The starting design is a 65-residue helical minibinder, modelled against an M23 family metallopeptidase.

Target: MAQKLILPINKTRITAGYKNANYRKEFGYNHYGVDYTDQQKSDKTVWGSGDGVITHVGWSNSCGNVICAVYKNCQLTNGQVKDLTIRYYHLEKIYVKAGDKITKDTRLGLYGNTGASTGDHLHLEIDTDTKYPNYTPQIGKNSGVLKSGTDSTINPTLALYVKATAPDYQSVKNSGYDTVASSDLQFKNY

Starting design: MKEVLKILRKPKLSEEDLEEIGNYVRESGKQSEQEEYLLKKYEKYMKKGNYKKAAKALRDIFFTH

The predicted pose of the binder on its target:
């Protein structure tokens, strides 16, 4: 049975887009995910996106507190159905552990500013690789865990749906990361 | 973490800078597999006196996500 995954923050503000060209120019590597915050900056809860399983909870100096989850049979906006890994970075609090079954109603944690981060936000990555769920392509290649370094990440707009409140794209336009990215930030309605 | 990121962004890292950051990584808690691999490369290059490659290994620990 295919499921539609939903945005993990109820009132989402987007602050950096997937593979934004200005981000790559400034930092020297791709932005393999989307950066989210709360529109009101009052509720830092990160929710499950659908029916899934937590595959990893951990820490790295780059990513801070990390959650990884696998969601099976996810409906993509292009008509494909795929199993997906979602990685959640920079968390200040984690409420789950590896092996936990989760739903869209599960509180995973609170986004924060842990690791190599410059402000409170969720960095969220979506990957079609469910075999090595813990690794962004650059991290996997650098560690020698991924033999090819193939980029199996996808734009979160391909997989995540808006169920309630449409994202606030205004802050992205004003940040300079959005000079090419407005179409990259368009999430489909559930 | 703020102090470490400031040091890592310097155009050149001294041997003292590299030792300070290396100690930070060792003390920061459980290492991911990627961090363990990169920390081993850092240690290798510090022993060889190749501080340019040691610095790259440390920067990769923090700036690749």
């Amino acid at each position: 049975m295919a499921q539609k995954l939903i945005l993990p923050i109820n009132k989402t503000r987007i602050t950096a887009g997937y593979k934004n060209a200005n981000y790559r120019k400034e930092f020297g590597y791709n932005h393999y995910g989307v950066d989210y915050t709360d529109q009101q900056k009052s509720d830092k809860t990160v929710w499950g996106s659908g029916d899934g399983v937590i595959t990893h909870v951990g820490w790295s100096n780059s990513c801070g507190n990390v959650i990884c989850a696998v969601y099976k049979n996810c409906q993509l906006t292009n008509g494909q159905v795929k199993d997906l890994t979602i990685r959640y970075y920079h968390l200040e609090k984690i409420y789950v552990k590896a092996g936990d079954k989760i739903t869209k109603d599960t509180r995973l944690g609170l986004y924060g500013n842990t690791g190599a981060s410059t402000g409170d936000h969720l960095h969220l990555e979506i990957d079609t690789d469910t075999k090595y769920p813990n690794y962004t392509p650059q991290i996997g290649k650098n560690s020698g865990v991924l033999k090819s370094g193939t980029d199996s990440t996808i734009n979160p707009t391909l997989a995540l749906y808006v169920k309630a409140t449409a994202p606030d794209y205004q802050s992205v336009k004003n940040s300079g990361y959005d000079t090419v990215a407005s179409s990259d930030l368009q999430f489909k309605n559930y | 973490m703020k102090e470490v990121l400031k040091i890592l962004r310097k155009p050149k890292l001294s041997e003292e800078d590299l030792e300070e950051i290396g100690n930070y990584v060792r003390e920061s808690g459980k290492q991911s597999e990627q961090e363990e691999y990169l920390l081993k490369k850092y240690e290798k290059y510090m022993k060889k006196g190749n501080y340019k490659k040691a610095a790259k290994a440390l920067r990769d620990i923090f700036f690749t996500h």

The binder's last five residues, I61 to H65, lie along the target's N61 and S62 and reach its aromatic residues Y29, Y89 and H123. From helix 3, the binder's E35 hydrogen-bonds to target N61, while Q34 and Y37 rest against the target helix bearing I139, N142 and S143. At the binder's other end, M1 and L5 touch target G115 and A116, respectively. All structures and binding changes here are computational predictions, not measurements.

## Variant 1

K30L + Y37R + I61S is predicted to bind worse than the starting design, our first parent sequence. In the parent, binder K30 grazes target W59, Y37 packs against N142 and S143, and I61 against N61. The variant has no reliable pose, so lost packing is a plausible explanation, but no single mutation can be blamed.

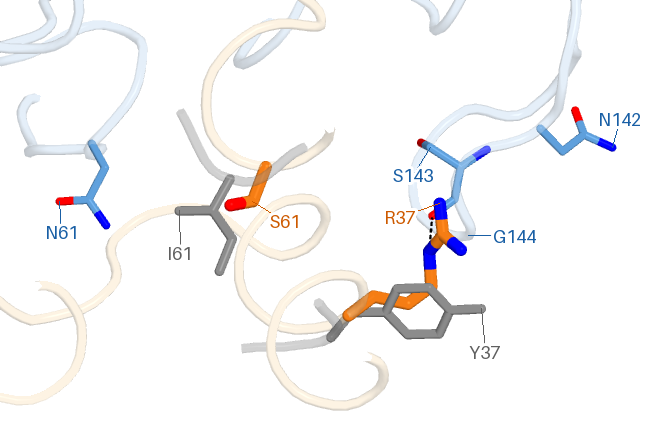
Y37R and I61S near target N61, N142 and S143, with old side chains in gray, new ones in orange and target residues in blue. These views use one predicted model apiece and draw its polar contacts as dashes; a bond that most other predictions lack is treated as absent in the text.

## Variant 2

I61L + H65I is a poorer predicted binder. Leucine keeps binder position 61 hydrophobic but changes its branching. Isoleucine at 65 removes a ring that packs against target Y89 and H123 and can form hydrogen bonds. The model cannot place this variant with confidence, leaving the cause open.

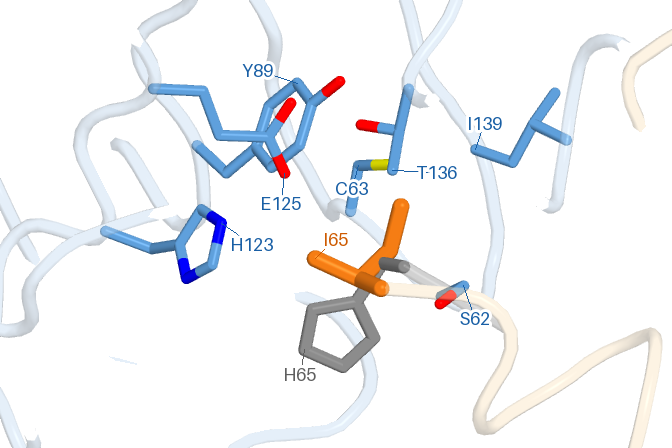
H65I with target S62, Y89 and H123.

## Variant 3

F62I is predicted to be deleterious. The binder's F62 packs on target N61 and hydrogen-bonds to S62 through its backbone. No dependable pose emerges with isoleucine, which suggests that a smaller, branched side chain is a poor substitute for the flat ring.

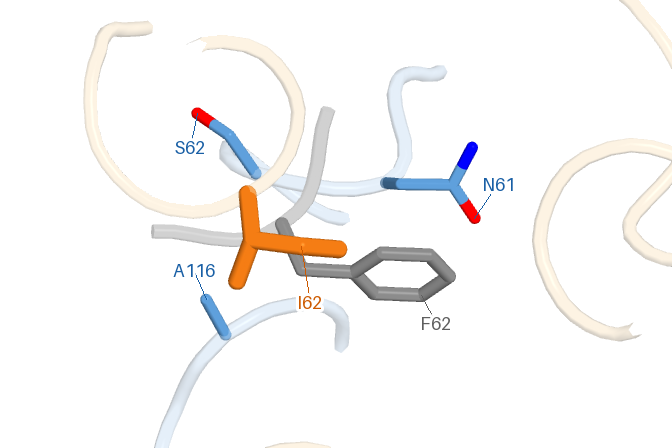
F62I beside target N61, S62 and A116.

## Variant 4

I61R + F62I is expected to reduce affinity. Both binder residues that sit against target N61 at the end of helix 4 change, and the pose is again uncertain. Since F62I is unfavorable alone, this says little about arginine.

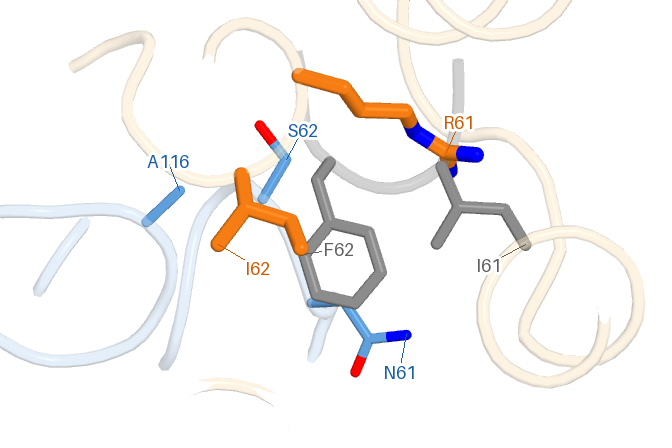
I61R and F62I near target N61, S62 and A116.

## Variant 5

With K2R + T64F, the modelled interface improves. Binder position 2 makes no lasting contact with either side chain. Position 64 trades threonine's packing on target Q138 for phenylalanine's on Y29 and I139, keeping its backbone hydrogen bond to S62. Target Y29 also switches hydrogen-bond partners, from the binder's F63 backbone to its D60.

A large ring meeting aromatic and aliphatic neighbors is the likelier source of the gain, though it is not tested alone. Both mutations enter the parent sequence.

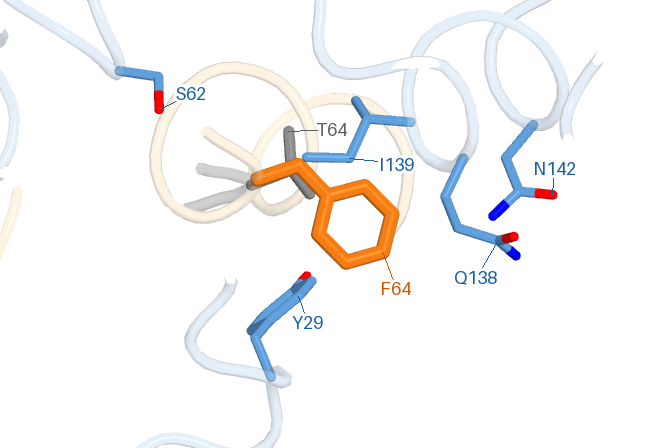
T64F among target Y29, S62, Q138 and I139.

## Variant 6

L5I is predicted to bind worse. The binder's L5, in helix 1, packs against target A116, and the isoleucine version has no trustworthy pose. Branching close to the backbone may suit the helix or this small contact less well.

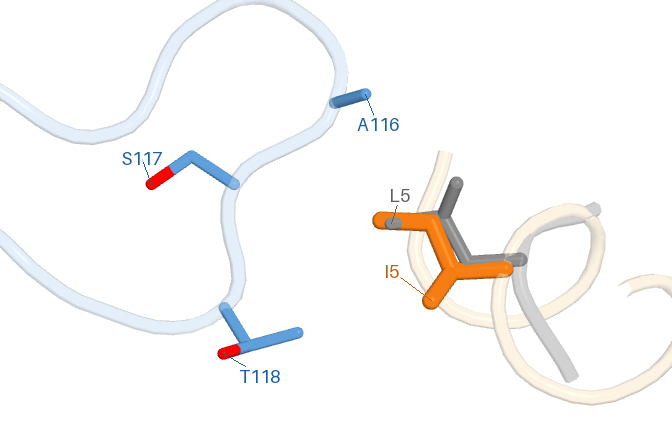
L5I next to target A116, S117 and T118.

## Variant 7

F63M is expected to enhance affinity. Where the binder's phenylalanine packs only on target Y29, methionine reaches Y29, Q138 and I139, and its backbone bonds to S62. Neighboring binder F64 gains packing on target F27 and A116 and a backbone hydrogen bond to Y29.

Hydrogen bonds are lost too, from binder S28 to target N61, D60 to Y29 and F62 to S62. The flexible side chain appears to let the tail settle into a fit that outweighs them. F63M is carried forward.

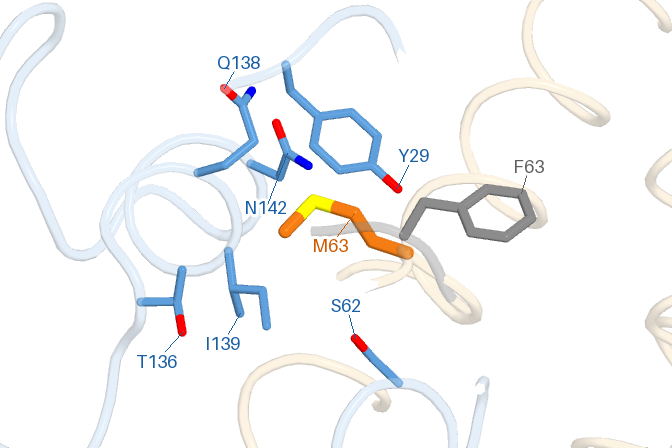
F63M with target Y29, S62, Q138 and I139.

## Variant 8

The modelled interface deteriorates with S28Y + Q34N. Binder S28 only brushes target N61, and tyrosine finds no steady partner. Binder Q34 bonds to the target's N134 backbone and packs on Y135, I139 and S143, whereas the shorter asparagine just skims the last two. Reduced reach may matter in this setting, but so may the added tyrosine.

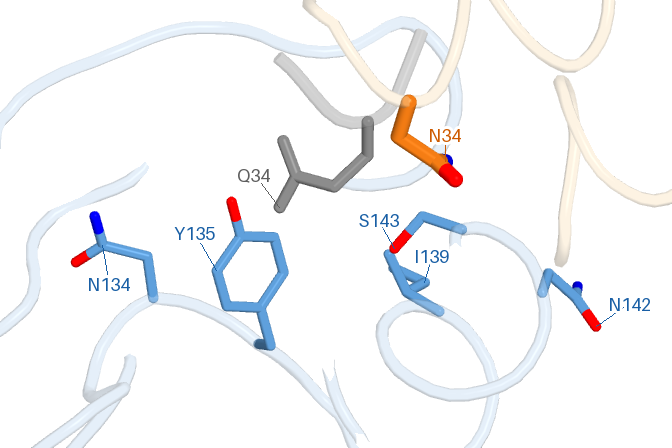
Q34N near target N134, Y135, I139 and S143.

## Variant 9

M63E is a poorer predicted binder. Glutamate retains the contacts with target Y29, Q138 and S62 but loses I139, and the binder's H65 loses a backbone hydrogen bond to target Y23. A charged group is probably ill suited to the hydrophobic surface of I139.

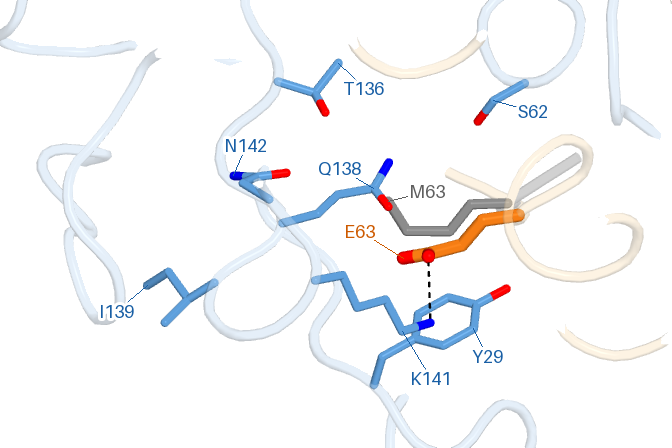
M63E beside target Y29, Q138 and I139.

## Variant 10

M1K + M63Y is predicted to be neutral. The binder's K1 gives up packing on target N61 but bonds to the backbones of N113 and G115. Y63 keeps target Y29 and I139 while releasing Q138, and binder Y37 picks up G144. Either both mutations are tolerated or their effects cancel. The parent sequence stays the same.

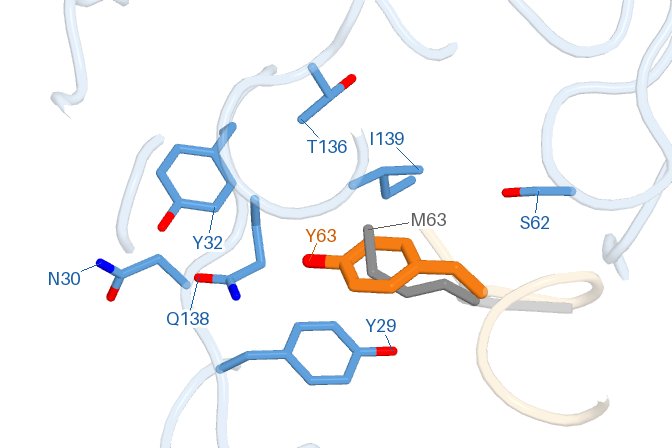
M63Y with target Y29, S62, Q138 and I139.

## Variant 11

K41R + M63P is predicted to be strongly deleterious, and yields no reliable pose. Binder K41 has no stable target contact, while M63 packs on Y29, Q138 and I139 and bonds to S62. Proline is the more likely culprit, as it shortens the side chain, restricts the backbone and removes the amide hydrogen.

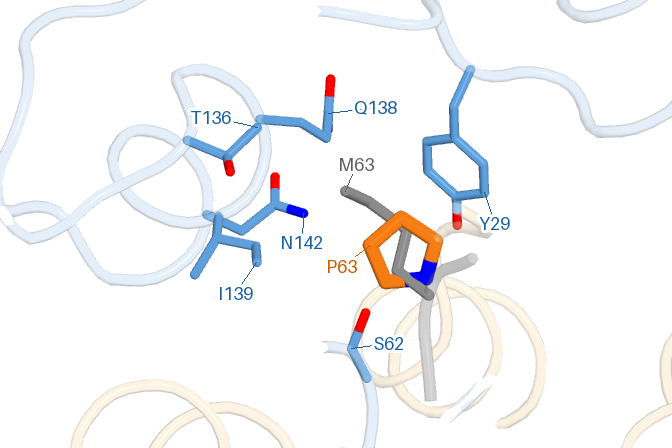
M63P near target Y29, S62, Q138 and I139.

## Variant 12

M1H + E33G is expected to reduce affinity sharply. The binder's H1 keeps methionine's packing on target N61 and G115 and adds a bond to the G115 backbone. G33 loses only a marginal contact with target Y135. Elsewhere, binder Q34 lets go of target S143, and H65 loses its bond to Y23. These changes hardly explain so large a drop, although glycine may destabilize helix 3.

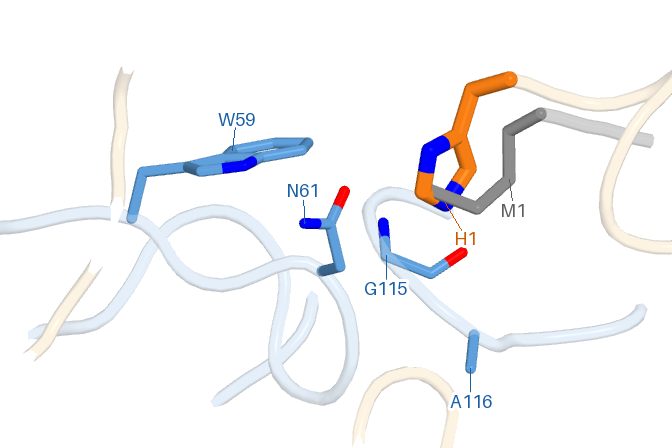
M1H beside target W59, N61 and G115.

## Variant 13

S32I + E35L is a much poorer predicted binder, with an uncertain pose. Binder S32 lightly touches target W59 and S60, while E35 hydrogen-bonds to both the side chain and backbone of N61. Leucine's side chain can make neither bond, a likely cost, though the bulkier isoleucine could also contribute.

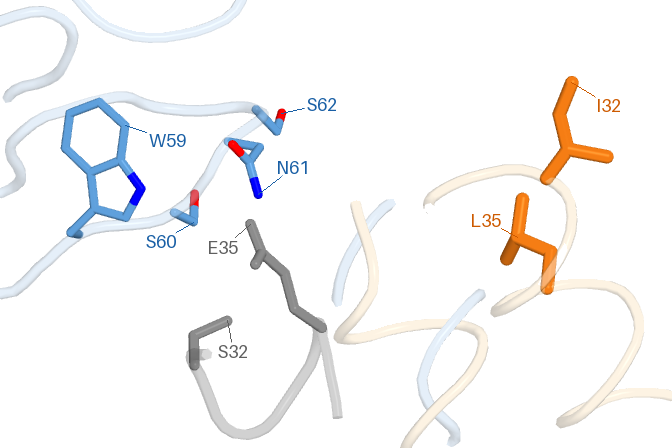
S32I and E35L, laid onto the parent's pose, near target W59, S60 and N61.

## Variant 14

With M1E + Y37F, the modelled interface deteriorates badly. The binder's E1 merely grazes target W59 and G115, replacing methionine's packing on N61 and G115. F37 holds target S143 but loses N142. New contacts appear, including a salt bridge from binder R9 to target E26, yet do not compensate. Either the new charge or the missing hydroxyl could be responsible.

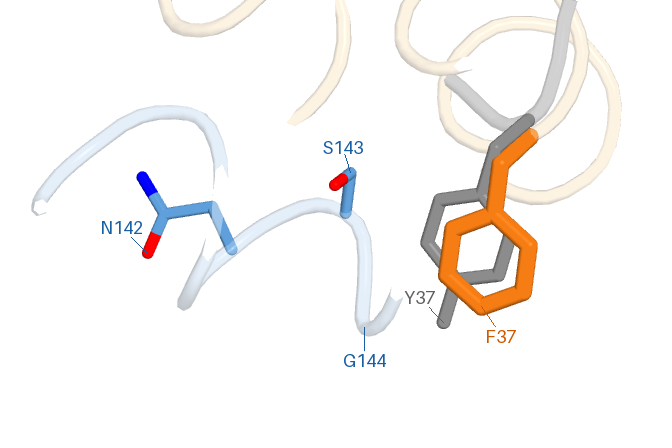
Y37F against target N142, S143 and G144.

## Variant 15

Q34N + E35D + H65P is predicted to bind far better. The binder's N34 gives up target N134 and Y135, but packs on I139 and S143 and hydrogen-bonds to S143. D35 drops the packing on target S60 and preserves both bonds to N61. Binder K30 and S32 now pack on target W59 and S60, respectively.

At the binder's tip, P65 keeps the backbone bond to target Y23 and the packing on S62, C63 and Y89. It gains H90 while losing H123, T136 and the hydrogen bond to S62.

Shorter side chains may draw helix 3 closer, and proline may steady the tail, but their shares cannot be separated. Q34N also appears in the poorer variant 8, so its value may depend on its company. All three join the parent sequence.

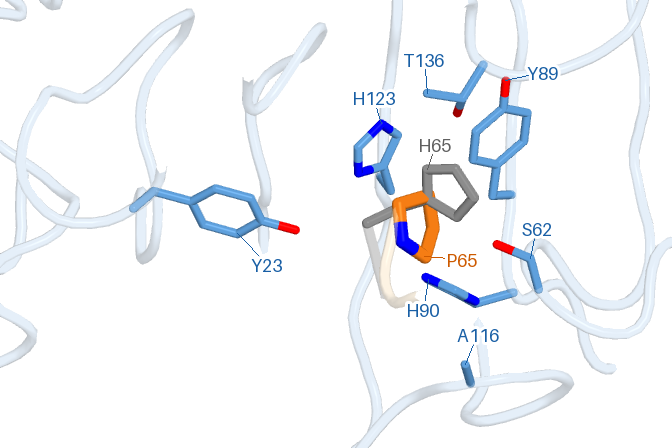
H65P among target Y23, S62, Y89 and H90.

## Variant 16

Y37D is predicted to be deleterious. The binder's tyrosine packs against target S143, whereas aspartate makes no lasting contact, probably because it is too short to span the gap. The parent keeps Y37.

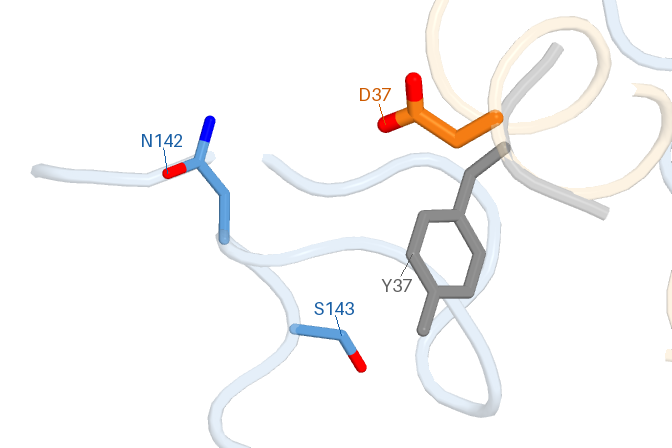
Y37D near target N142 and S143.

## What this target favors

The best design is variant 15, which carries K2R + Q34N + E35D + F63M + T64F + H65P. It has a confidently modelled interface and is predicted to bind far better than the start.

Final design: MREVLKILRKPKLSEEDLEEIGNYVRESGKQSENDEYLLKKYEKYMKKGNYKKAAKALRDIFMFP

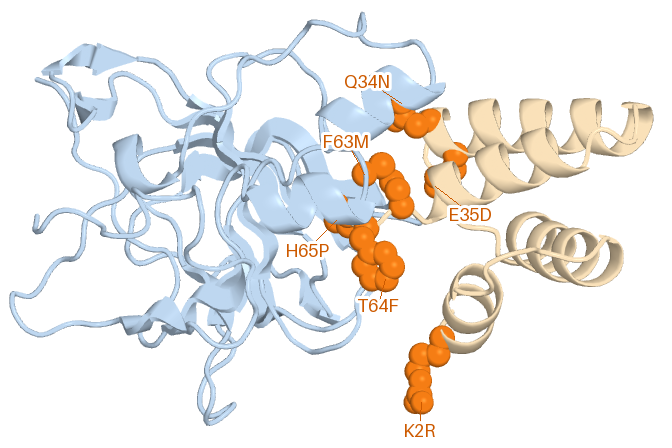
The final complex, with the target in pale blue, the binder in pale orange and the changed side chains as orange spheres.

The predictions favor a largely nonpolar binder tail with its backbone free to bond to target S62, Y23 and Y29. Binder I61 and F62 cover target N61. Position 63 suits an uncharged side chain that reaches target Y29 and I139, with methionine the best supported. The final design places an aromatic ring at 64 against target F27 and A116 to T118, and a compact proline at 65 against Y89 and H90.

On binder helix 3, the models favor a carboxylate at 35 to bond with target N61, tyrosine at 37 against S143 and, alongside D35 and P65, asparagine at 34. Leucine at binder position 5 is preferred against target A116.

The clearest things to avoid are L5I, F62I, Y37D and M63E, each predicted to weaken binding on its own. Proline at 63, glycine at 33, leucine at 35 and replacements for I61 also look risky, though they are seen only in combination with other mutations.